The target was a DUF2620 family protein from Faecalibaculum rodentium, possibly one domain of it: MSFVAYQENENAALIEQYGNGQVEVKVMGDLQAAMALKNGEADYYFGSCQTGAGGALSMAIALNGMSKCIPVAMVGKVLDDAEIAQAIAEGKTAFGFVPESAASVIPVIMNELLK

The starting antibody Fv: VH: QVQLVQSGAEVKKPGSSVKVSCKASGGSLSSHFLSWVRQAPGQGLEWMGWIHSSIGVTNYAQKFQGRVIITADESSNTAYMELNSLKSEDTAVYYCAKELLKVDYDSGNHIVLYLDIWGQGTMVTVSS VL: DIVLTQTPLSLPVSLGDQASISCRSSQSLLDSDGNTYLHWYLQKPGQSPKLLIYKISNRASGVPDRFSGSGSGTDFTLKISRVEAEDLGVYFCSQHSPDASTTFGAGTKLELK

Folding the sequences together gives this model.
């Protein structure tokens, strides 16, 4: 199972920490990461920006489609554990969030993905 | 707040090309999807394609694949639509329209895209 | 590939009438995420289109509650409970595919008898 983080090392470290030794994390720009997801070279995409939506997910939406993408944490609205689990069950593979929520949402996402 | 202002009307001969411009003001086109939609006189709307303005990735409707070229110039905050090999049935008003990415909080933050801000339209007449 | 067929193409009404406009898709618009990205736009004479309803039944900001949308799968309906003069114009249904491509119906002109 491979994961792709488009942000600097903070997201990669969190994903690895909660990956149980079962994931490979690559840090890359949003275009490269969205292409990796599109081509099947990566299974999942993690991105962050000030809003948790457009800046984090714009490229993933452009290349993979809006139905694959979900902002899990925005200013004023952070999905709870059950809502994140539901998004994953619906087939979401690209996750957007504000940077200050990374430490809270990445563990929940990783727990759900590794079930 | 974002406004889209398009270039003026054009009269073209069959077989030629047209390039319509769409300049944004009051906001940047960067990191936004911009669509082109046309409307023949008395007819409905027809989506031509979009561009992701910051990197130039495009998606064209199948009907226009090979004839349409959509580009963007970040330095001038302007997008362009070029339609080649014009025919009389290409006579239409051509609109640029900015997509809005809306997050639907009631659905668990699902993303919705729709055409929010439209330019004033550019009439292109193709006649011999 | 998706075709949206609107009926009727012209809908003459008197003010105060209820109006009903149909949009039928050539294939199911139910996405794998459980959503249906079917929208309605209104284009008033001499104006650009404006969003009216998104995702079947959600009214855009500022849209009066006399507008309602319903449907599922391939069959969708826009209803206006009491037509007002400001409601006259051409109504379009549209859909967004997963790649953000868009298809429009041919339009329904709501006009006075």
């Amino acid at each position: 199972m491979s994961f792709v983080a488009y942000q600097e090392n903070e997201n990669a470290a969190l994903i690895e920490q909660y990956g149980n030794g079962q994931v490979e994390v690559k840090v890359m720009g949003d275009l490269q990461a969205a292409m990796a997801l599109k081509n099947g070279e990566a299974d999942y995409y993690f991105g962050s920006c000030q809003t948790g939506a457009g800046g984090a997910l714009s490229m993933a939406i452009a290349l993979n489609g809006m139905s694959k993408c979900i902002p899990v944490a925005m200013v004023g609205k952070v999905l709870d554990d059950a809502e994140i689990a539901q998004a994953i069950a619906e087939g979401k593979t690209a996750f957007g969030f504000v940077p200050e929520s990374a430490a809270s949402v990445i563990p929940v996402i990783m727990n759900e993905l590794l079930k | 707040q974002v406004q889209l202002v398009q270039s003026g009307a054009e009269v073209k001969k069959p077989g030629s090309s047209v390039k319509v411009s769409c300049k944004a003001s009051g906001g940047s086109l960067s990191s936004h999807f911009l669509s082109w939609v046309r409307q023949a006189p008395g007819q409905g709307l027809e989506w031509m394609g979009w561009i992701h303005s910051s990197i130039g990735v495009t998606n064209y409707a199948q009907k226009f694949q090979g004839r349409v070229i959509i580009t963007a110039d970040e330095s001038s905050n302007t997008a362009y639509m070029e339609l080649n090999s014009l025919k009389s049935e290409d006579t239409a008003v051509y609109y640029c329209a900015k997509e809005l990415l809306k997050v639907d909080y009631d659905s668990g933050n699902h993303i919705v895209l729709y055409l929010d801000i439209w330019g004033q339209g550019t009439m292109v007449t193709v006649s011999s | 590939d998706i075709v949206l067929t609107q009926t009727p193409l012209s809908l003459p009404v008197s003010l105060g009438d209820q109006a009903s406009i149909s949009c039928r898709s050539s294939q199911s618009l139910l996405d794998s995420d459980g959503n249906t990205y079917l929208h309605w736009y209104l284009q008033k004479p001499g104006q650009s289109p404006k969003l009216l309803i998104y995702k079947i039944s959600n009214r855009a900001s500022g849209v009066p509650d006399r507008f309602s949308g319903s449907g599922s799968g391939t069959d969708f309906t826009l209803k206006i409970s009491r037509v007002e003069a400001e409601d006259l114009g051409v109504y379009f249904c549209s859909q967004h595919s997963p790649d953000a491509s868009t298809t429009f119906g041919a339009g329904t002109k709501l006009e006075l008898k």

The site centered on a largely hydrophobic, helical stretch of the target, from Ser58 to Met66, and a strand carrying Cys69 and Pro71. Nearby lay Met74, Lys77, Leu79 and the charged residues Glu90 and Lys92. CDR-H1 and CDR-H2 faced the helical stretch, CDR-H3 reached across the strand, and VL approached Met66 and Lys92. Structures and binding effects alike came from a prediction model, and nothing was measured.

Numbering is sequential along each chain, rather than by an antibody scheme. Antibody residues carry VH or VL, and unlabeled ones are the target's. Each design was built on the incumbent, the best design up to that point.

Design 1 mutated VH Val103 to Thr in CDR-H3, where the valine packed against Pro71 and Met74. Predicted affinity stood far below the incumbent's, and no reliable binding pose emerged. Threonine has nearly valine's shape, so the likely problem was a hydroxyl replacing a methyl against nonpolar neighbors.

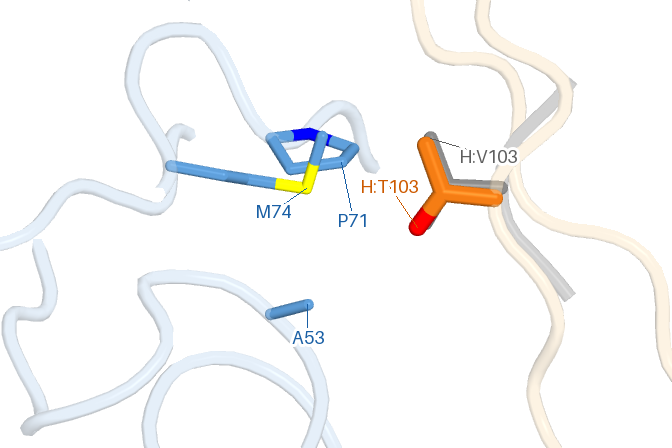
VH Val103 to Thr near Ala53, Pro71 and Met74, with the old side chain gray, the new one orange and target residues blue. The close-ups each come from a single predicted structure, whose polar contacts are dashed; the description keeps to bonds found in a majority of the models.

Design 2 combined VH Val103 to Leu with VH Leu113 to Ile, both in CDR-H3. The valine lay on Pro71 and Met74, the leucine on Met66. Computationally, this binder fared much worse than the incumbent and could not be placed with confidence. Both mutations kept hydrophobic character, which suggested that size or branching mattered at one or both positions.

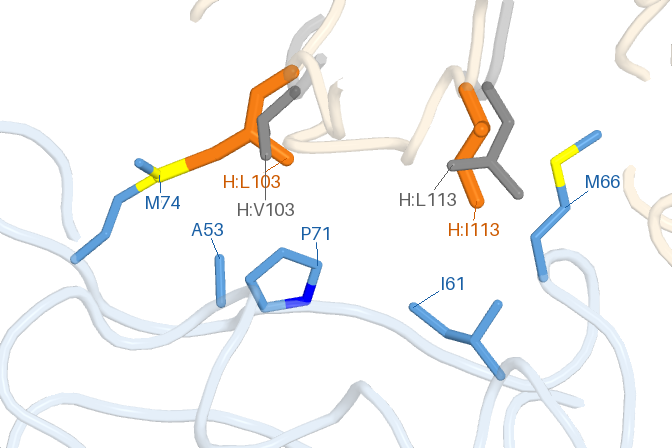
VH Val103 to Leu and VH Leu113 to Ile, with Ile61, Met66, Pro71 and Met74.

Design 3 paired VH Ile111 to Val with VL Ser32 to Arg. The CDR-H3 isoleucine packed on Ile61, Cys69 and Pro71, while the CDR-L1 serine only grazed Glu90. The variant showed greatly reduced predicted binding, with no dependable pose. Valine may have left a gap between helix and strand, or arginine may have been too bulky for the edge of the site.

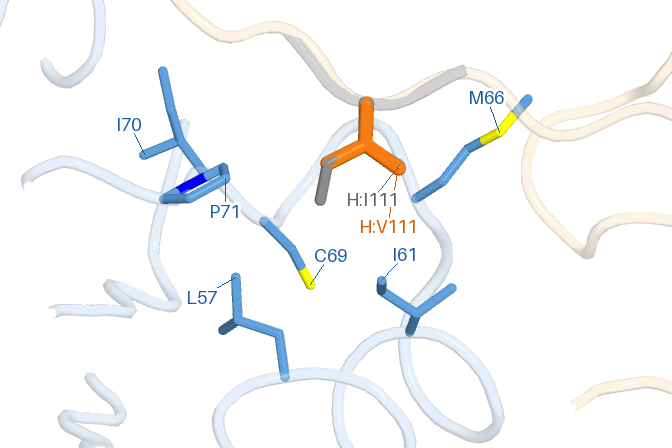
VH Ile111 to Val beside Ile61, Met66, Cys69 and Pro71.

Design 4 took VH His110 to Asp and VH Leu113 to Trp. In CDR-H3, the histidine hydrogen-bonded to Glu90 and the leucine rested on Met66. Modelled affinity fell far below the incumbent's, and the pose became uncertain. Aspartate would face Glu90 with a like charge, and tryptophan could crowd Met66, so either might have been responsible.

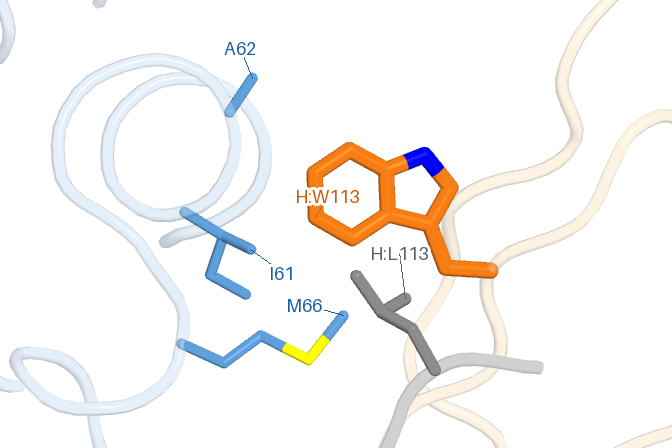
VH Leu113 to Trp with Ile61, Ala62 and Met66.

Design 5 changed VH Ile55 to Thr and VL Ser97 to Arg. The CDR-H2 isoleucine packed against Leu31 and Met59, and the CDR-L3 serine brushed Met66. In the prediction, the pair compared very unfavorably with the incumbent and gave no trustworthy complex. Each mutation put a more polar group near hydrophobic side chains, a plausible cost, though their effects were not separated.

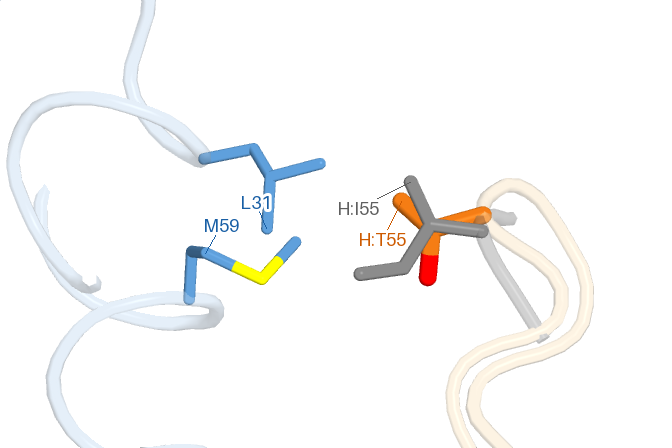
VH Ile55 to Thr near Leu31 and Met59, overlaid on the earlier design's pose.

Design 6 mutated VH Val103 to Asn, again at the contact with Pro71 and Met74. The variant showed much weaker predicted binding, and the model settled on no convincing pose. Taken with threonine, this suggested that the patch disfavored polar groups, while the leucine design hinted, less cleanly, that it also needed a compact side chain.

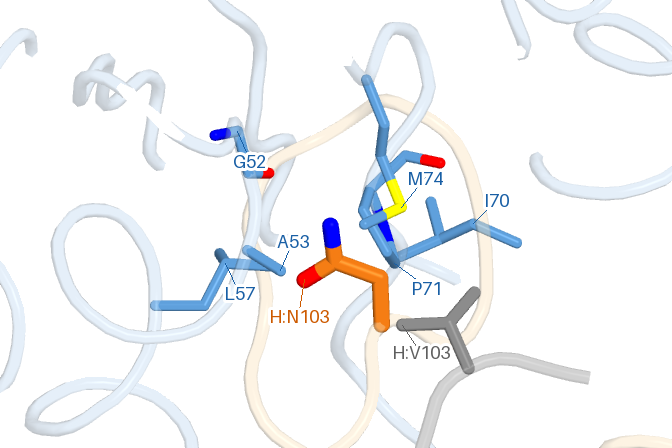
VH Val103 to Asn, overlaid on the earlier design's pose, with Ala53, Leu57, Pro71 and Met74.

Design 7 made two CDR-L3 mutations, VL Ser97 to Asn and VL Pro98 to Ala. The serine lightly touched Met66, and the proline formed a backbone-to-backbone hydrogen bond with it. Predicted affinity stood above the incumbent's, and both mutations were carried forward. The light touch and the backbone bond both persisted, so the contacts did not explain the gain. Removing proline's ring may have let the loop settle more comfortably.

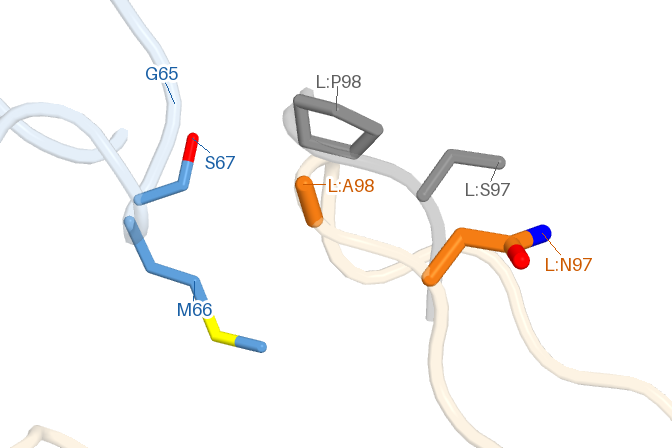
VL Ser97 to Asn and VL Pro98 to Ala alongside Gly65, Met66 and Ser67.

Design 8 mutated VH Tyr105 to Lys in CDR-H3, where the ring lay against Met74, Gly76 and Lys77. Computationally, it bound far less favorably than the incumbent, without a credible pose. A flat ring probably covered this target loop better than a flexible chain could, and the new positive charge may also have been repelled by Lys77.

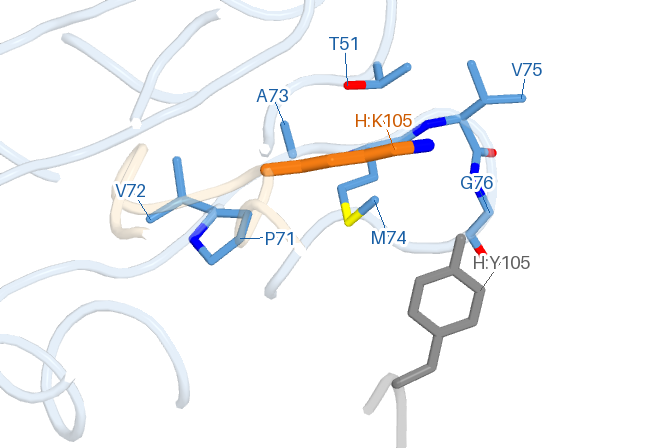
VH Tyr105 to Lys, overlaid on the earlier design's pose, with Pro71, Met74 and Gly76.

Design 9 combined VL Asp33 to Glu with VL Ala100 to Ser. In the incumbent, the CDR-L1 aspartate only skimmed Glu90 and Lys92, and the CDR-L3 alanine had no consistent target contact. The variant showed improved predicted binding and became the incumbent. VL Glu33 formed a salt bridge with Lys92 and packed on Glu90 despite their like charges, while VL Ser100 made no lasting contact.

Around Met66, VL Asn97 now packed against the methionine, and VL Asp99 hydrogen-bonded to its backbone and packed on Gly65. The VL Ala98 backbone bond and the VH Leu113 packing disappeared. The longer acid may have helped VL sit differently.

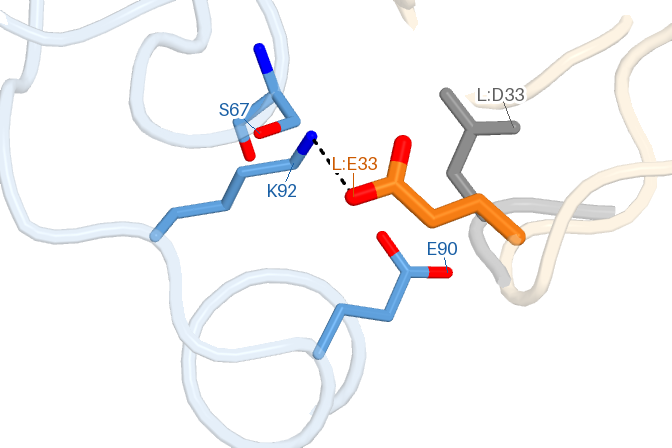
VL Asp33 to Glu with Ser67, Glu90 and Lys92.

Design 10 reverted VL Glu33 to Asp, changing the residue that met Glu90 and Lys92 while keeping VL Ser100. Predicted affinity stood below the incumbent's, so glutamate stayed. Aspartate still bridged to Lys92, and VH Leu113 regained Met66, but the Glu90 packing was lost, as were the VL Asp99 contacts with Gly65 and Met66. Glutamate's advantage therefore seemed to go beyond the salt bridge, perhaps because its extra methylene let it reach Lys92 while CDR-L3 stayed engaged.

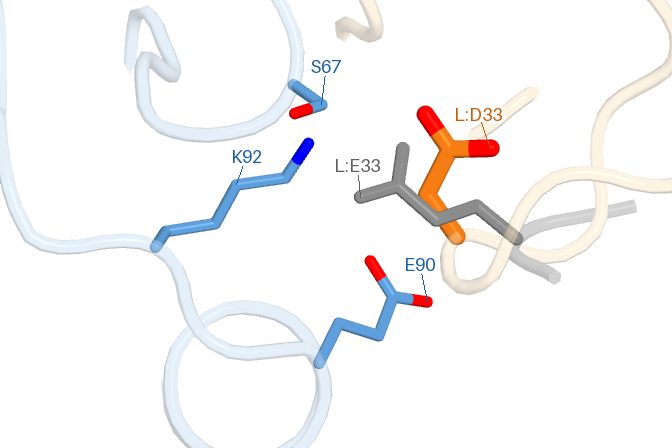
VL Glu33 to Asp with Ser67, Glu90 and Lys92.

Design 11 paired VH Asn109 to Tyr with VL Asn97 to Ile. The CDR-H3 asparagine hydrogen-bonded to the Pro71 backbone and packed on Lys77 and Leu79, while the VL asparagine lay against Met66. Computationally, the pair did far worse than the incumbent and yielded no reliable pose. Tyrosine probably could not reproduce the short amide's backbone bond, but the branched isoleucine might also have disturbed CDR-L3.

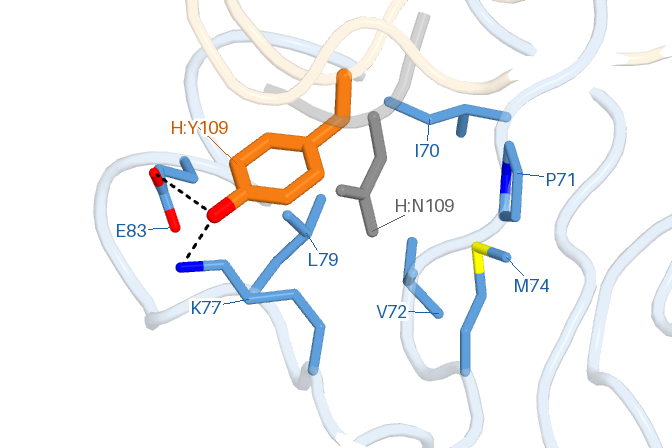
VH Asn109 to Tyr among Pro71, Met74, Lys77 and Leu79.

Design 12 mutated VL Ala98 to Phe, where the alanine made only glancing contact with Ile61 and Met66. The variant showed improved predicted binding and took over as the incumbent. The ring packed on both residues, and VH Leu113 returned to Met66 as VL Asn97 lost its packing there. Phenylalanine most likely covered hydrophobic surface that a methyl group could barely reach.

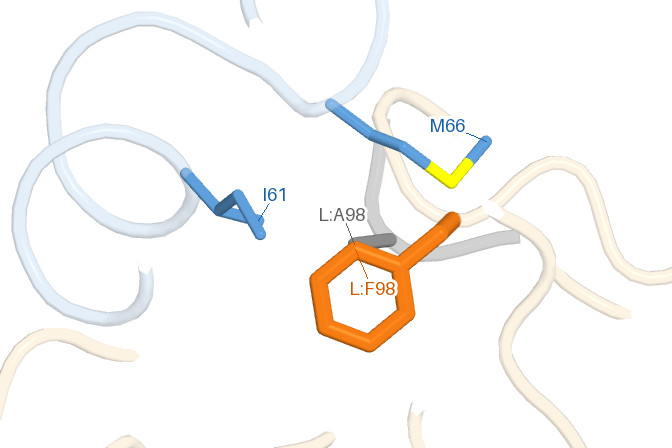
VL Ala98 to Phe with Ile61 and Met66.

Design 13 changed VH Ile55 to Leu and VH Leu101 to Ser. The isoleucine packed on Leu31, Met59 and Leu63, while the CDR-H3 leucine just reached Gly54 and Ile61. Expected affinity stood far below the incumbent's, with no well-defined pose. The patch may have needed isoleucine's particular shape, or VH Leu101 may have supported its own loop. Both mutations at VH position 55 came with a partner, so its role remained unsettled.

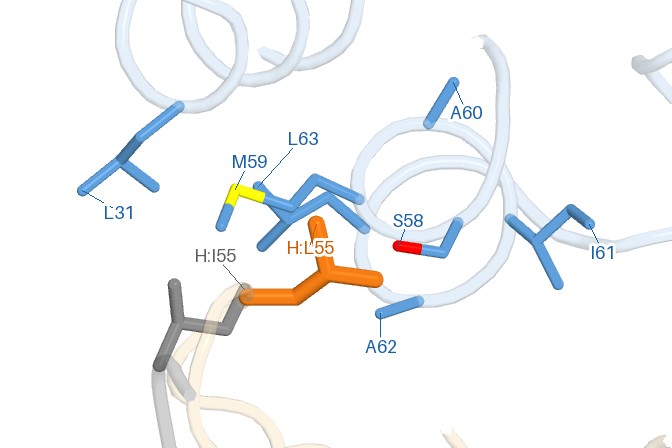
VH Ile55 to Leu, overlaid on the earlier design's pose, with Leu31, Met59 and Leu63.

Design 14 mutated VH Asn109 to Asp. The asparagine by then hydrogen-bonded to the backbones of Pro71 and Lys77 and packed on Lys77 and Leu79. In the model, this binder compared very poorly with the incumbent. Aspartate kept only the Leu79 packing. Elsewhere, VH Phe33 lost Ser58, VH Tyr105 lost Gly76, and VH His110 lost its bond to Glu90. A carboxylate cannot donate hydrogen bonds to backbone carbonyls as an amide can, which probably removed an anchor for CDR-H3.

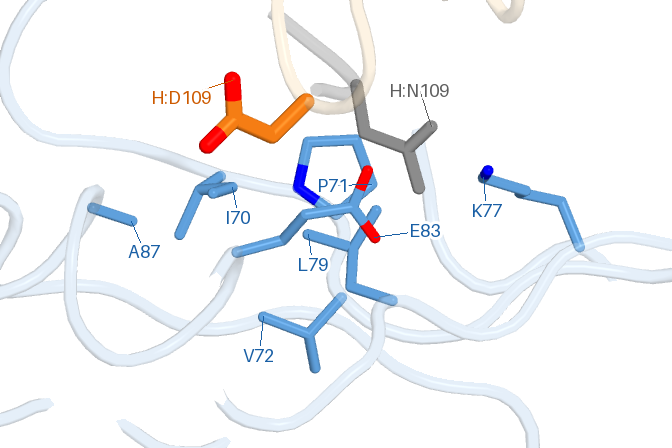
VH Asn109 to Asp with Pro71, Lys77, Leu79 and Glu83.

Design 15 combined VH Tyr105 to Gln with VH Asn109 to Phe. The tyrosine packed on Gly76 and Lys77, and the asparagine held the Pro71 and Lys77 backbones. The variant showed reduced predicted binding. VH Phe109 spread across Pro71 through Met74, Lys77 and Leu79 but made no hydrogen bonds, and VH Gln105 only grazed Met74 and Lys77. VH Leu101 gained packing on Gly54, while VH Phe33 and VH His52 lost theirs on Ser58. The broader packing apparently did not make up for losing the amide and the tyrosine ring together.

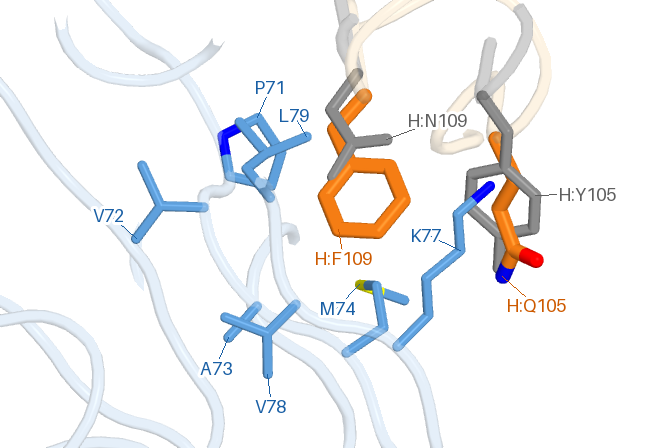
VH Tyr105 to Gln and VH Asn109 to Phe, with Pro71, Met74, Lys77 and Leu79.

The best overall was design 12: VH: QVQLVQSGAEVKKPGSSVKVSCKASGGSLSSHFLSWVRQAPGQGLEWMGWIHSSIGVTNYAQKFQGRVIITADESSNTAYMELNSLKSEDTAVYYCAKELLKVDYDSGNHIVLYLDIWGQGTMVTVSS VL: DIVLTQTPLSLPVSLGDQASISCRSSQSLLDSEGNTYLHWYLQKPGQSPKLLIYKISNRASGVPDRFSGSGSGTDFTLKISRVEAEDLGVYFCSQHNFDSSTTFGAGTKLELK

It had a confidently modelled interface and far better predicted binding than the start. VH was unchanged, and the mutations retained were VL Asp33 to Glu, VL Ser97 to Asn, VL Pro98 to Phe and VL Ala100 to Ser.

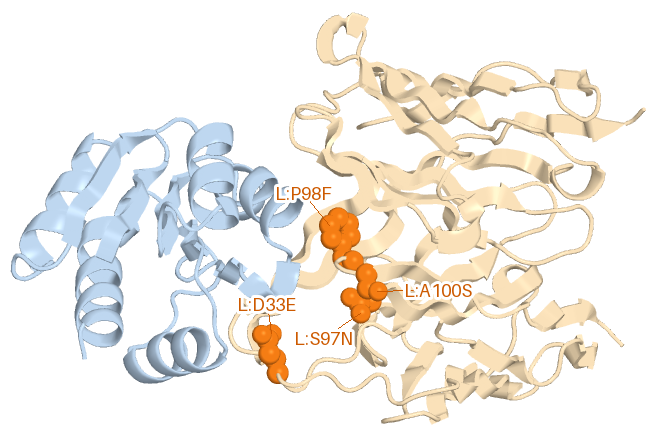
The final complex, with the target pale blue, the binder pale orange and side chains differing from the start as orange spheres.

For this target, the predictions favored hydrophobic coverage of Ile61 and Met66, supplied by an aromatic ring at VL 98 alongside VH Ile111 and VH Leu113. They also favored a compact nonpolar residue at VH 103 against Pro71 and Met74, a ring at VH 105 over Gly76 and Lys77, and a neutral amide at VH 109 for the target's backbone. At VL 33, facing Lys92, glutamate was preferred to aspartate.

The favored model also kept VH Ile55 on Leu31, Met59 and Leu63, VH His52 bonded to Ser58, VH His110 bonded to Glu90, and VL Asp99 bonded to Met66 and Ser67, though none was mutated alone. The predictions argued most clearly against polar residues at VH 103, lysine at VH 105 and an acid at VH 109. Even conservative swaps in the VH contacts appeared risky, and the room for predicted improvement lay in the VL loops, where side chains only loosely met the target.